Mutating a nanobody against a Pseudomonadota toxin

An aspartate sits on one helix of this toxin from Pseudomonadota, a negative charge right beside a hydrophobic patch built from helices and a strand. That patch and its charged rim are the site for a 112-residue nanobody. All structures and outcomes here are computed, so stronger and weaker refer to predictions and never to measured affinities.

Target sequence: MLELLVRPRARRDLKEIWRYTVQQWGAAQADQYLYDLDREIQELLKFPELGTPYEHVRAGYRRLHVKRHLVFYRRDGQRLEIVRVLHDAMDVKSHL

Starting nanobody: EVQLVESGGGLVQAGGSLRLSCVASGIEVRFEIMAWYRQPPGNERDWVATIWIGTATYADSVKGRFTVSRDNAKNTLYLQMNSLEPEDTATYYCWDKDDKIWGQGTLVTVSS

Structure prediction before any mutation:
Amino acid sequence: MLELLVRPRARRDLKEIWRYTVQQWGAAQADQYLYDLDREIQELLKFPELGTPYEHVRAGYRRLHVKRHLVFYRRDGQRLEIVRVLHDAMDVKSHL
Amino acid sequence: EVQLVESGGGLVQAGGSLRLSCVASGIEVRFEIMAWYRQPPGNERDWVATIWIGTATYADSVKGRFTVSRDNAKNTLYLQMNSLEPEDTATYYCWDKDDKIWGQGTLVTVSS
């Protein structure tokens, strides 16, 4: 199983998602949303090719659509690195 | 400053149970990759378990006997240890992977 790495910027993304979701729907809903994201990210450790290639913007990047967010990641040897977690309505090219 | 403080270690008979705690400050355990390690007397530090958000993984030697969990509201990581064996005797450390910070450790002694 691949080793999970989460970039500092992706940790910040997750904190922002959690804070926004708490504000809108409360802490329980926010924690559940994080658990749902985690569940899909764990599938990437088993099957790193689940996401779609995103080569035309960043070489080696892939993305996985989870609920209302896109998980951008890359594989580096035995490591799977979460690069960003962005809302699916966002202009992704300007945020990468 | 990130600090991790383990507690709950002690002397327990084989077959018994013990729950370790790791109280964190300077980070939010909700978002961190956290782990438990242990160092048996006179030996190297061994990986025990890792948790991120809701998913935990375990070393084969503890699988089915140990459970890692956390309480995000208390900013605390737990290690529930069941069916303890003398080989589980060690100092147990909490580890924050991304910050590379260790706690001071808590000693667990399992008597036969």
């Amino acid at each position: 199983m691949l080793e999970l790495l989460v970039r500092p910027r992706a940790r910040r993304d997750l904190k922002e998602i959690w804070r926004y979701t708490v504000q809108q729907w409360g802490a329980a809903q926010a924690d559940q949303y994080l658990y749902d994201l985690d569940r899909e990210i764990q599938e990437l450790l088993k099957f790193p090719e689940l996401g779609t290639p995103y080569e035309h913007v960043r070489a080696g990047y892939r993305r996985l659509h989870v609920k209302r967010h896109l998980v951008f990641y890359r594989r580096d040897g035995q490591r799977l690195e979460i690069v960003r977690v962005l809302h699916d309505a966002m202009d992704v090219k300007s945020h990468l | 400053e990130v600090q991790l403080v383990e507690s709950g270690g002690g002397l327990v008979q084989a077959g018994g149970s013990l729950r370790l705690s790791c109280v964190a400050s300077g980070i939010e355990v909700r978002f961190e990759i956290m782990a438990w390690y242990r160092q048996p007397p006179g030996n190297e530090r061994d990986w025990v378990a890792t948790i991120w958000i809701g998913t935990a993984t375990y070393a084969d030697s503890v699988k089915g006997r140990f459970t890692v969990s956390r309480d995000n509201a208390k900013n605390t990581l737990y290690l529930q240890m069941n069916s303890l064996e003398p080989e589980d005797t060690a100092t147990y450390y909490c580890w924050d992977k991304d910050d590379k910070i260790w706690g001071q450790g808590t000693l667990v002694t399992v008597s036969s």

Numbering runs sequentially along each chain and follows no antibody scheme. The aspartate is the target's Asp38, and in the starting model the binder's CDR2, from Trp52 to Thr55, gathers around it. In CDR1, Arg30 and Phe31 lie against the target's Trp18 and Leu34, while Arg30 and Glu32 form salt bridges with its Asp31 and Arg11, respectively. CDR3 reaches the target's Glu3, Leu4 and Arg11. Each step makes one mutation in the parent sequence, meaning the best design so far.

The first step puts leucine in place of Gly54, which makes a backbone hydrogen bond to the target's Asp38. Once this mutation is made, the binder is predicted to grip the target more loosely than the parent sequence does. The variant has no reliable modelled placement, so its contacts are unknown. Leucine may suit this part of the loop less well than flexible glycine, which stays.

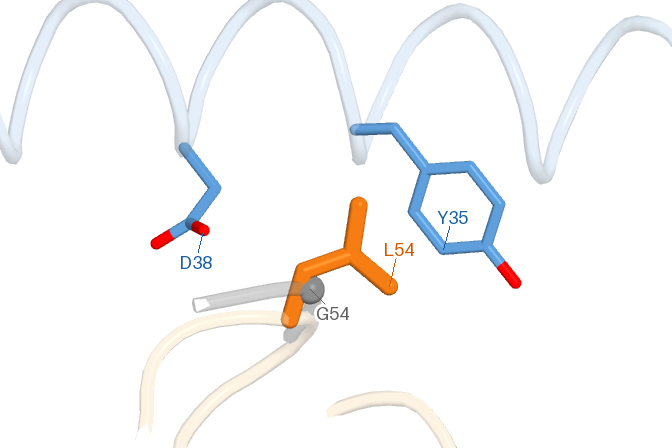
Leucine (orange) in place of the binder's Gly54 (gray), with the target's Tyr35 and Asp38 in blue. These views use one predicted model apiece and draw its polar contacts as dashes; the text follows the consensus of the predictions, so the two can differ.

Next comes phenylalanine in place of Ile53, the CDR2 residue resting against the target's Leu34, Tyr35 and Asp38. With phenylalanine in the sequence, affinity is expected to be much lower. No trustworthy arrangement of the complex emerges. Both residues are hydrophobic, so the likely trouble is shape, with a broad, rigid ring fitting poorly against the helix.

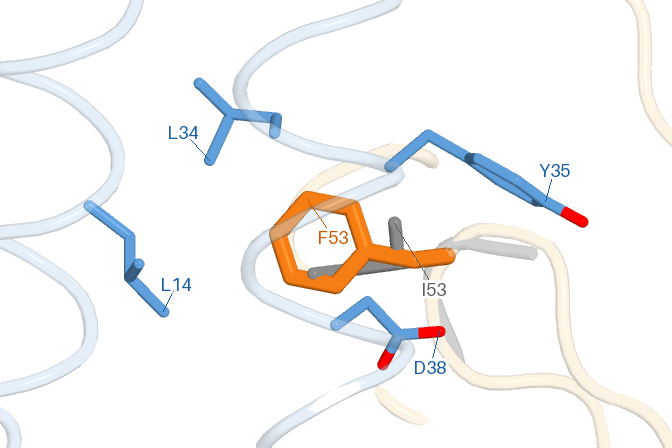
Phenylalanine in place of the binder's Ile53, with the target's Leu14, Leu34, Tyr35 and Asp38.

Another step puts glutamine in place of Ile53, facing the same stretch of target helix. On this prediction, glutamine would make binding far weaker. The binder's position is uncertain, but a polar amide is plausibly a poor cover for the target's Leu34 and Tyr35, since burying it costs hydrogen bonds to water.

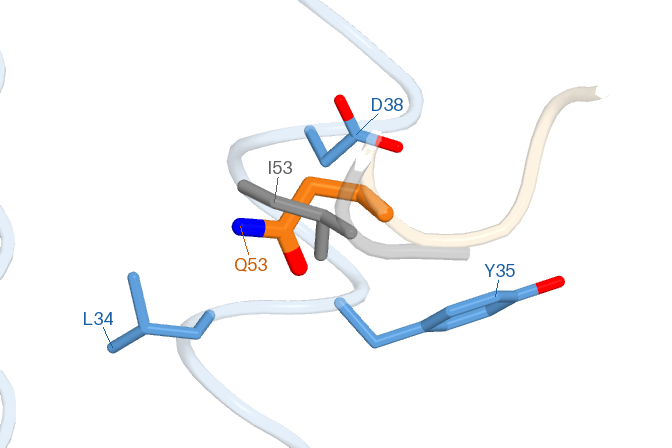
Glutamine in place of the binder's Ile53, with the target's Leu34, Tyr35 and Asp38.

Aspartate in place of Ile53 brings a charge to that contact with the target's Leu34, Tyr35 and Asp38. Relative to the parent sequence, this makes the nanobody a far poorer predicted binder. There is no dependable model of the new contacts. Presumably the hydrophobic packing is lost, and the carboxylate may also repel the target's Asp38. Ile53 stays.

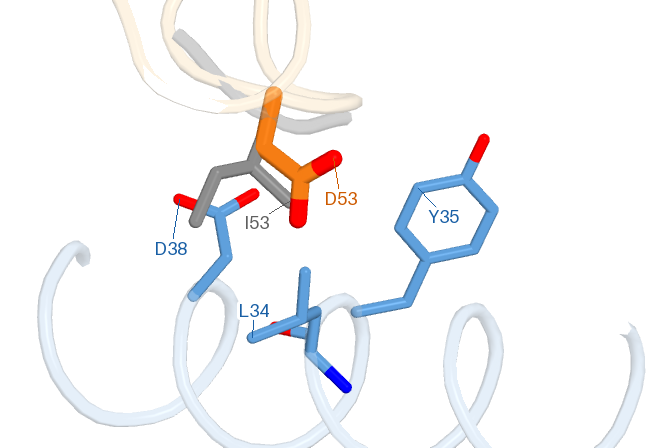
Aspartate in place of the binder's Ile53, laid onto the earlier design's pose, with the target's Leu34, Tyr35 and Asp38.

The following mutation is valine in place of Trp52, whose ring spans the target's Leu4 and Val6 on the strand and Leu14, Asp38 and Ile41 on the helices. When valine is introduced, computed binding is greatly weakened. The variant cannot be placed with confidence. Valine is probably too small to bridge those surfaces, leaving the middle of the patch unfilled, and the tryptophan is kept.

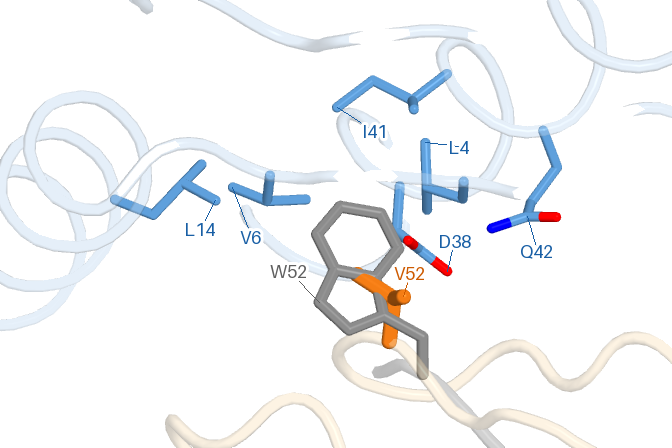
Valine in place of the binder's Trp52, with the target's Leu4, Val6, Leu14, Asp38, Ile41 and Gln42.

Proline in place of Gly54 returns to the backbone that hydrogen bonds with the target's Asp38. For this variant, predicted affinity declines sharply. No convincing complex is available to inspect, but proline has no backbone NH to donate and its ring restricts the chain. Either property could disrupt the way CDR2 meets the aspartate.

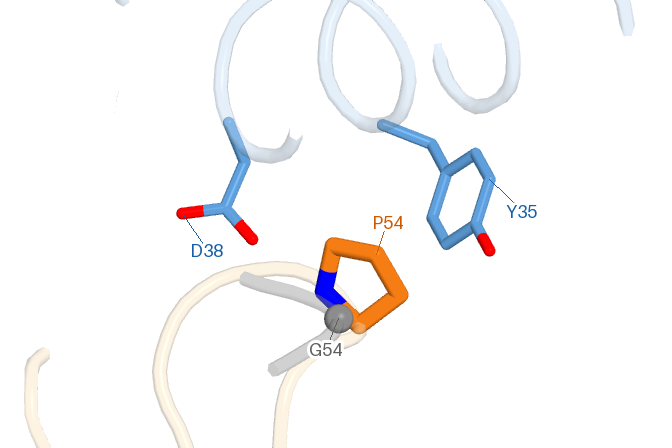
Proline in place of the binder's Gly54, with the target's Tyr35 and Asp38.

Tyrosine in place of Gly54 adds an aromatic side chain where the parent sequence offers just the backbone bond to the target's Asp38. With this change, the binder is expected to hold the target more loosely. Tyr54 keeps that bond and leans on the target's Tyr35, but the binder's Lys97 loses its hydrogen bond to the backbone of the target's Leu4. Accommodating the ring may shift the binder enough to cost a contact elsewhere. Glycine is retained.

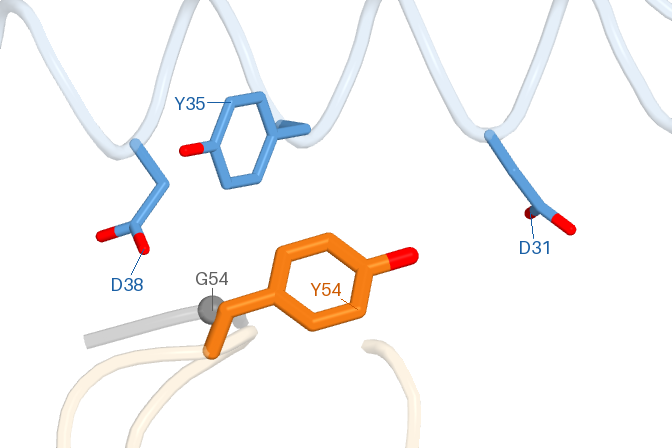
Tyrosine in place of the binder's Gly54, with the target's Asp31, Tyr35 and Asp38.

In CDR3, the next step puts serine in place of Lys97. The lysine lies along the target's Glu3, forms a salt bridge with it and hydrogen bonds to the backbone of the target's Leu4. Once serine is in the sequence, predicted affinity is lower. How this variant sits is unresolved, though serine probably lacks both the reach and the charge to hold the strand. Lys97 stays.

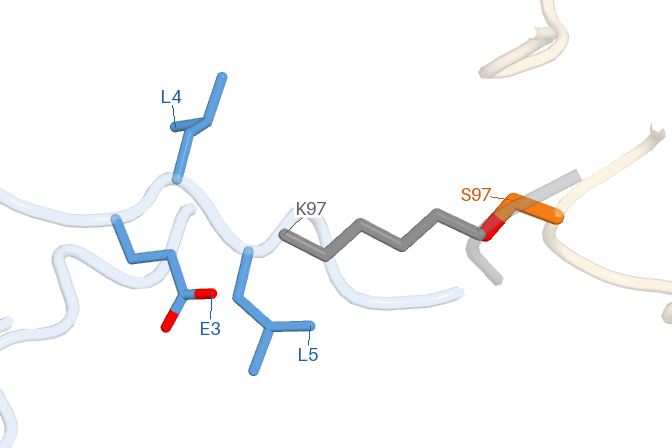
Serine in place of the binder's Lys97, with the target's Glu3, Leu4 and Leu5.

Back in CDR2, leucine goes in place of Thr55, which hydrogen bonds to the target's Asp38 through both backbone and side chain and touches its Gln42. By this calculation, leucine would make binding much weaker. The model gives no firm contacts. Loss of the hydroxyl is a likely cause, although this mutation also adds bulk. The parent sequence keeps threonine.

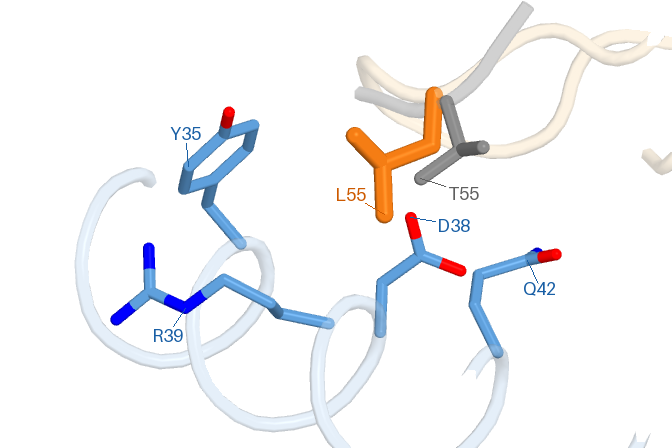
Leucine in place of the binder's Thr55, with the target's Tyr35, Asp38, Arg39 and Gln42.

In CDR1, aspartate in place of Glu28 shortens an acidic residue that has no lasting contact with the target. Relative to the parent sequence, the result is predicted to be a far better binder. Asp28 makes no consistent contact either, so the contacts do not explain the gain. An effect on the shape of CDR1 is possible, but that is a guess. Asp28 becomes part of the parent sequence.

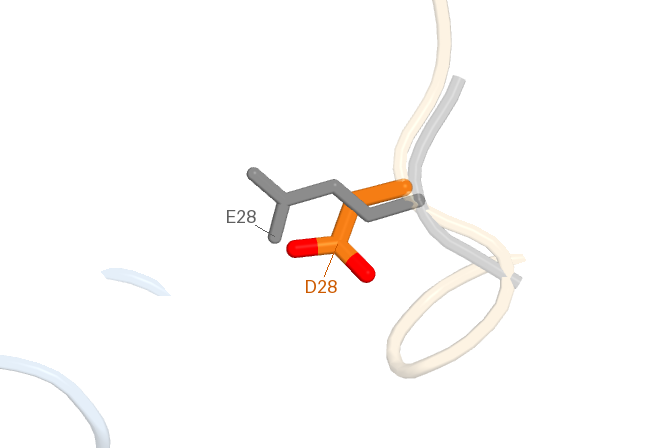
Aspartate in place of the binder's Glu28, with no target residue close enough to be drawn.

On that background, asparagine goes in place of Asp99, a CDR3 residue that also has no regular partner on the target. When the mutation is introduced, modelled binding is greatly weakened. Asn99 gains no stable contact, and the binder's Phe31 loses the packing it has against the target's Leu14 in the parent sequence. The charge may help organize the binding loops, though the link is indirect. Asp99 is kept.

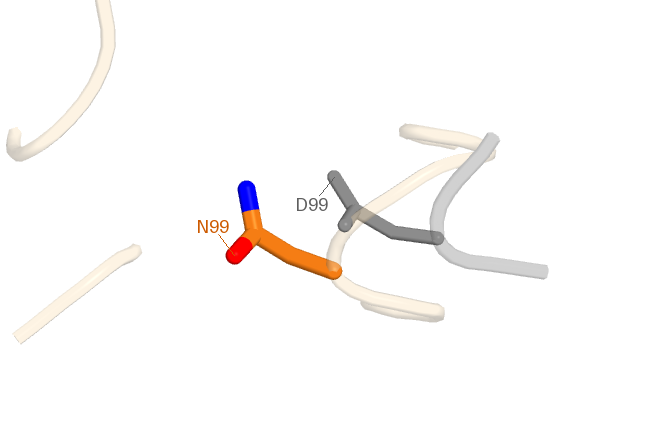
Asparagine in place of the binder's Asp99, with no target residue near enough to be shown.

Valine in place of Ile53 trims one carbon from the side chain against the target's Leu34, Tyr35 and Asp38. For the valine variant, predicted affinity holds about steady. Val53 touches the same residues. Taken with phenylalanine, glutamine and aspartate, this suggests the position suits a compact, branched hydrophobic side chain. With no clear gain, isoleucine stays.

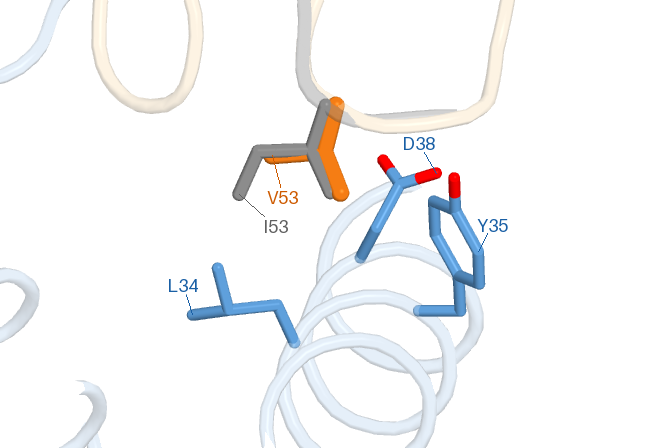
Valine in place of the binder's Ile53, with the target's Leu34, Tyr35 and Asp38.

Next is arginine in place of Gly54, again at the backbone bond to the target's Asp38. Once it is made, the binder is predicted to grip about as tightly as the parent sequence does. Arg54 preserves the bond and rests on the target's Tyr35, so glycine appears not to be essential. A flexible, positive side chain may be easier to accommodate near the aspartate than leucine or tyrosine, although those were tested before Asp28 entered the binder. The mutation is not carried forward.

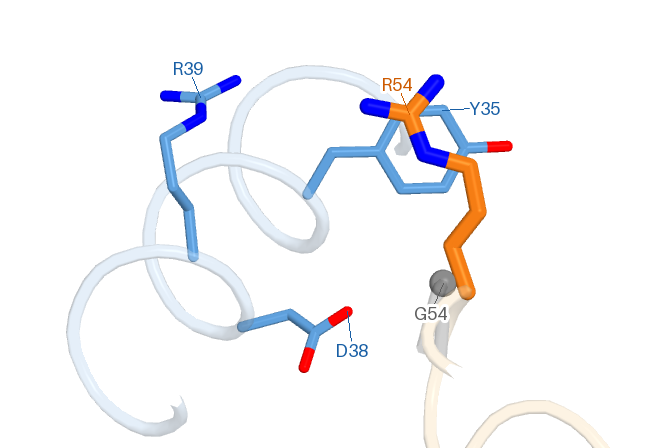
Arginine in place of the binder's Gly54, with the target's Tyr35, Asp38 and Arg39.

Another step puts arginine in place of Ile33, a CDR1 residue that only grazes the target's Leu4 and Val6 in the parent sequence. With arginine there, computed affinity is essentially unchanged. Arg33 hydrogen bonds to the backbone of the target's Leu4 and lies against its Leu5. These contacts may just repay the cost of ordering a long, charged side chain and removing some of its water. Ile33 remains.

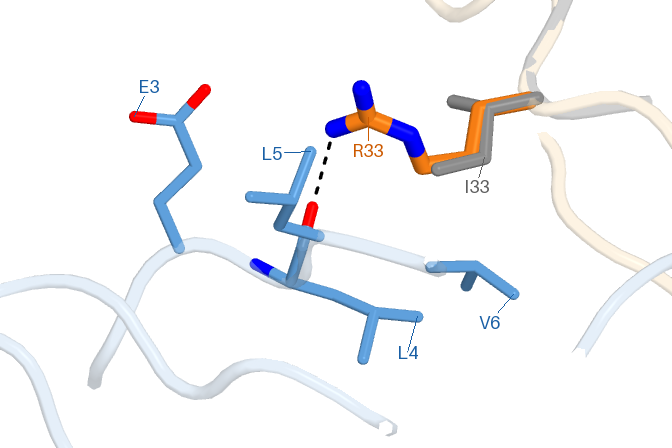
Arginine in place of the binder's Ile33, with the target's Glu3, Leu4, Leu5 and Val6.

Valine in place of Thr55 swaps a hydroxyl for a methyl group on the side chain that hydrogen bonds to the target's Asp38 and touches its Gln42. On this prediction, valine would make binding far weaker. The complex has no well-defined arrangement. Since valine nearly matches threonine in size, the missing hydroxyl is the likeliest explanation for both this result and the leucine one. Thr55 stays.

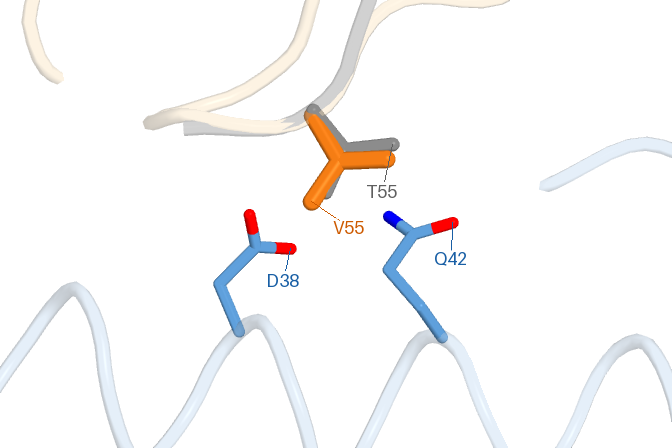
Valine in place of the binder's Thr55, with the target's Asp38 and Gln42.

Glycine in place of Asp98 changes a CDR3 residue that sits against the target's Arg11 and forms a salt bridge with it. Relative to the parent sequence, glycine is predicted to make the nanobody a better binder. Gly98 only brushes that arginine, so direct contacts do not account for the improvement. Perhaps the bridge adds little while the binder's Glu32 also pairs with the target's Arg11, and glycine lets CDR3 relax. The mutation is kept.

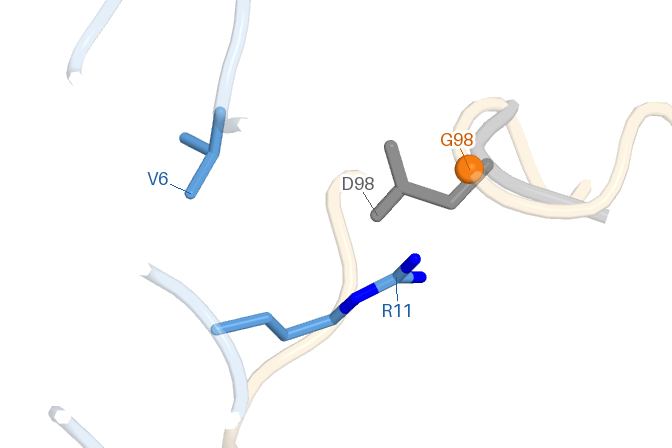
Glycine in place of the binder's Asp98, with the target's Val6 and Arg11.

The best design overall has aspartate in place of Glu28 and glycine in place of Asp98. It is predicted to bind far better than the starting nanobody, with moderate confidence in the modelled interface.

Final nanobody: EVQLVESGGGLVQAGGSLRLSCVASGIDVRFEIMAWYRQPPGNERDWVATIWIGTATYADSVKGRFTVSRDNAKNTLYLQMNSLEPEDTATYYCWDKGDKIWGQGTLVTVSS

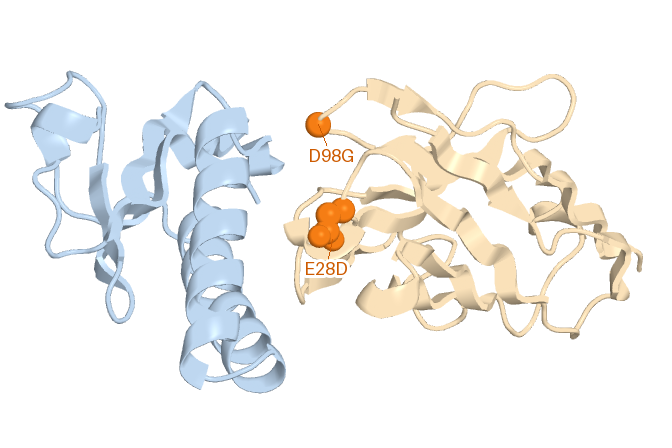
The whole final complex, with the target in pale blue, the binder in pale orange and its mutated positions 28 and 98 as orange spheres.

Against this target, the predictions favor a CDR2 that covers the hydrophobic patch while hydrogen bonding to the target's Asp38. That means a large aromatic at binder position 52, isoleucine or valine at 53, glycine or arginine at 54 and threonine's hydroxyl at 55. At the rim, they favor a long, positive side chain at 97 facing the target's Glu3. The binder's Arg30, Phe31 and Glu32 also carry the modelled interface, though no step tests them, and position 33 accepts isoleucine or arginine. Asp28, Gly98 and Asp99 are preferred in the binder for reasons their own contacts leave open.

The changes to avoid in the binder, by the same predictions, are shrinking Trp52, putting an aromatic, polar or acidic residue at 53, putting proline, leucine or tyrosine at 54, removing the hydroxyl of Thr55, and giving up the charge of Lys97 or Asp99.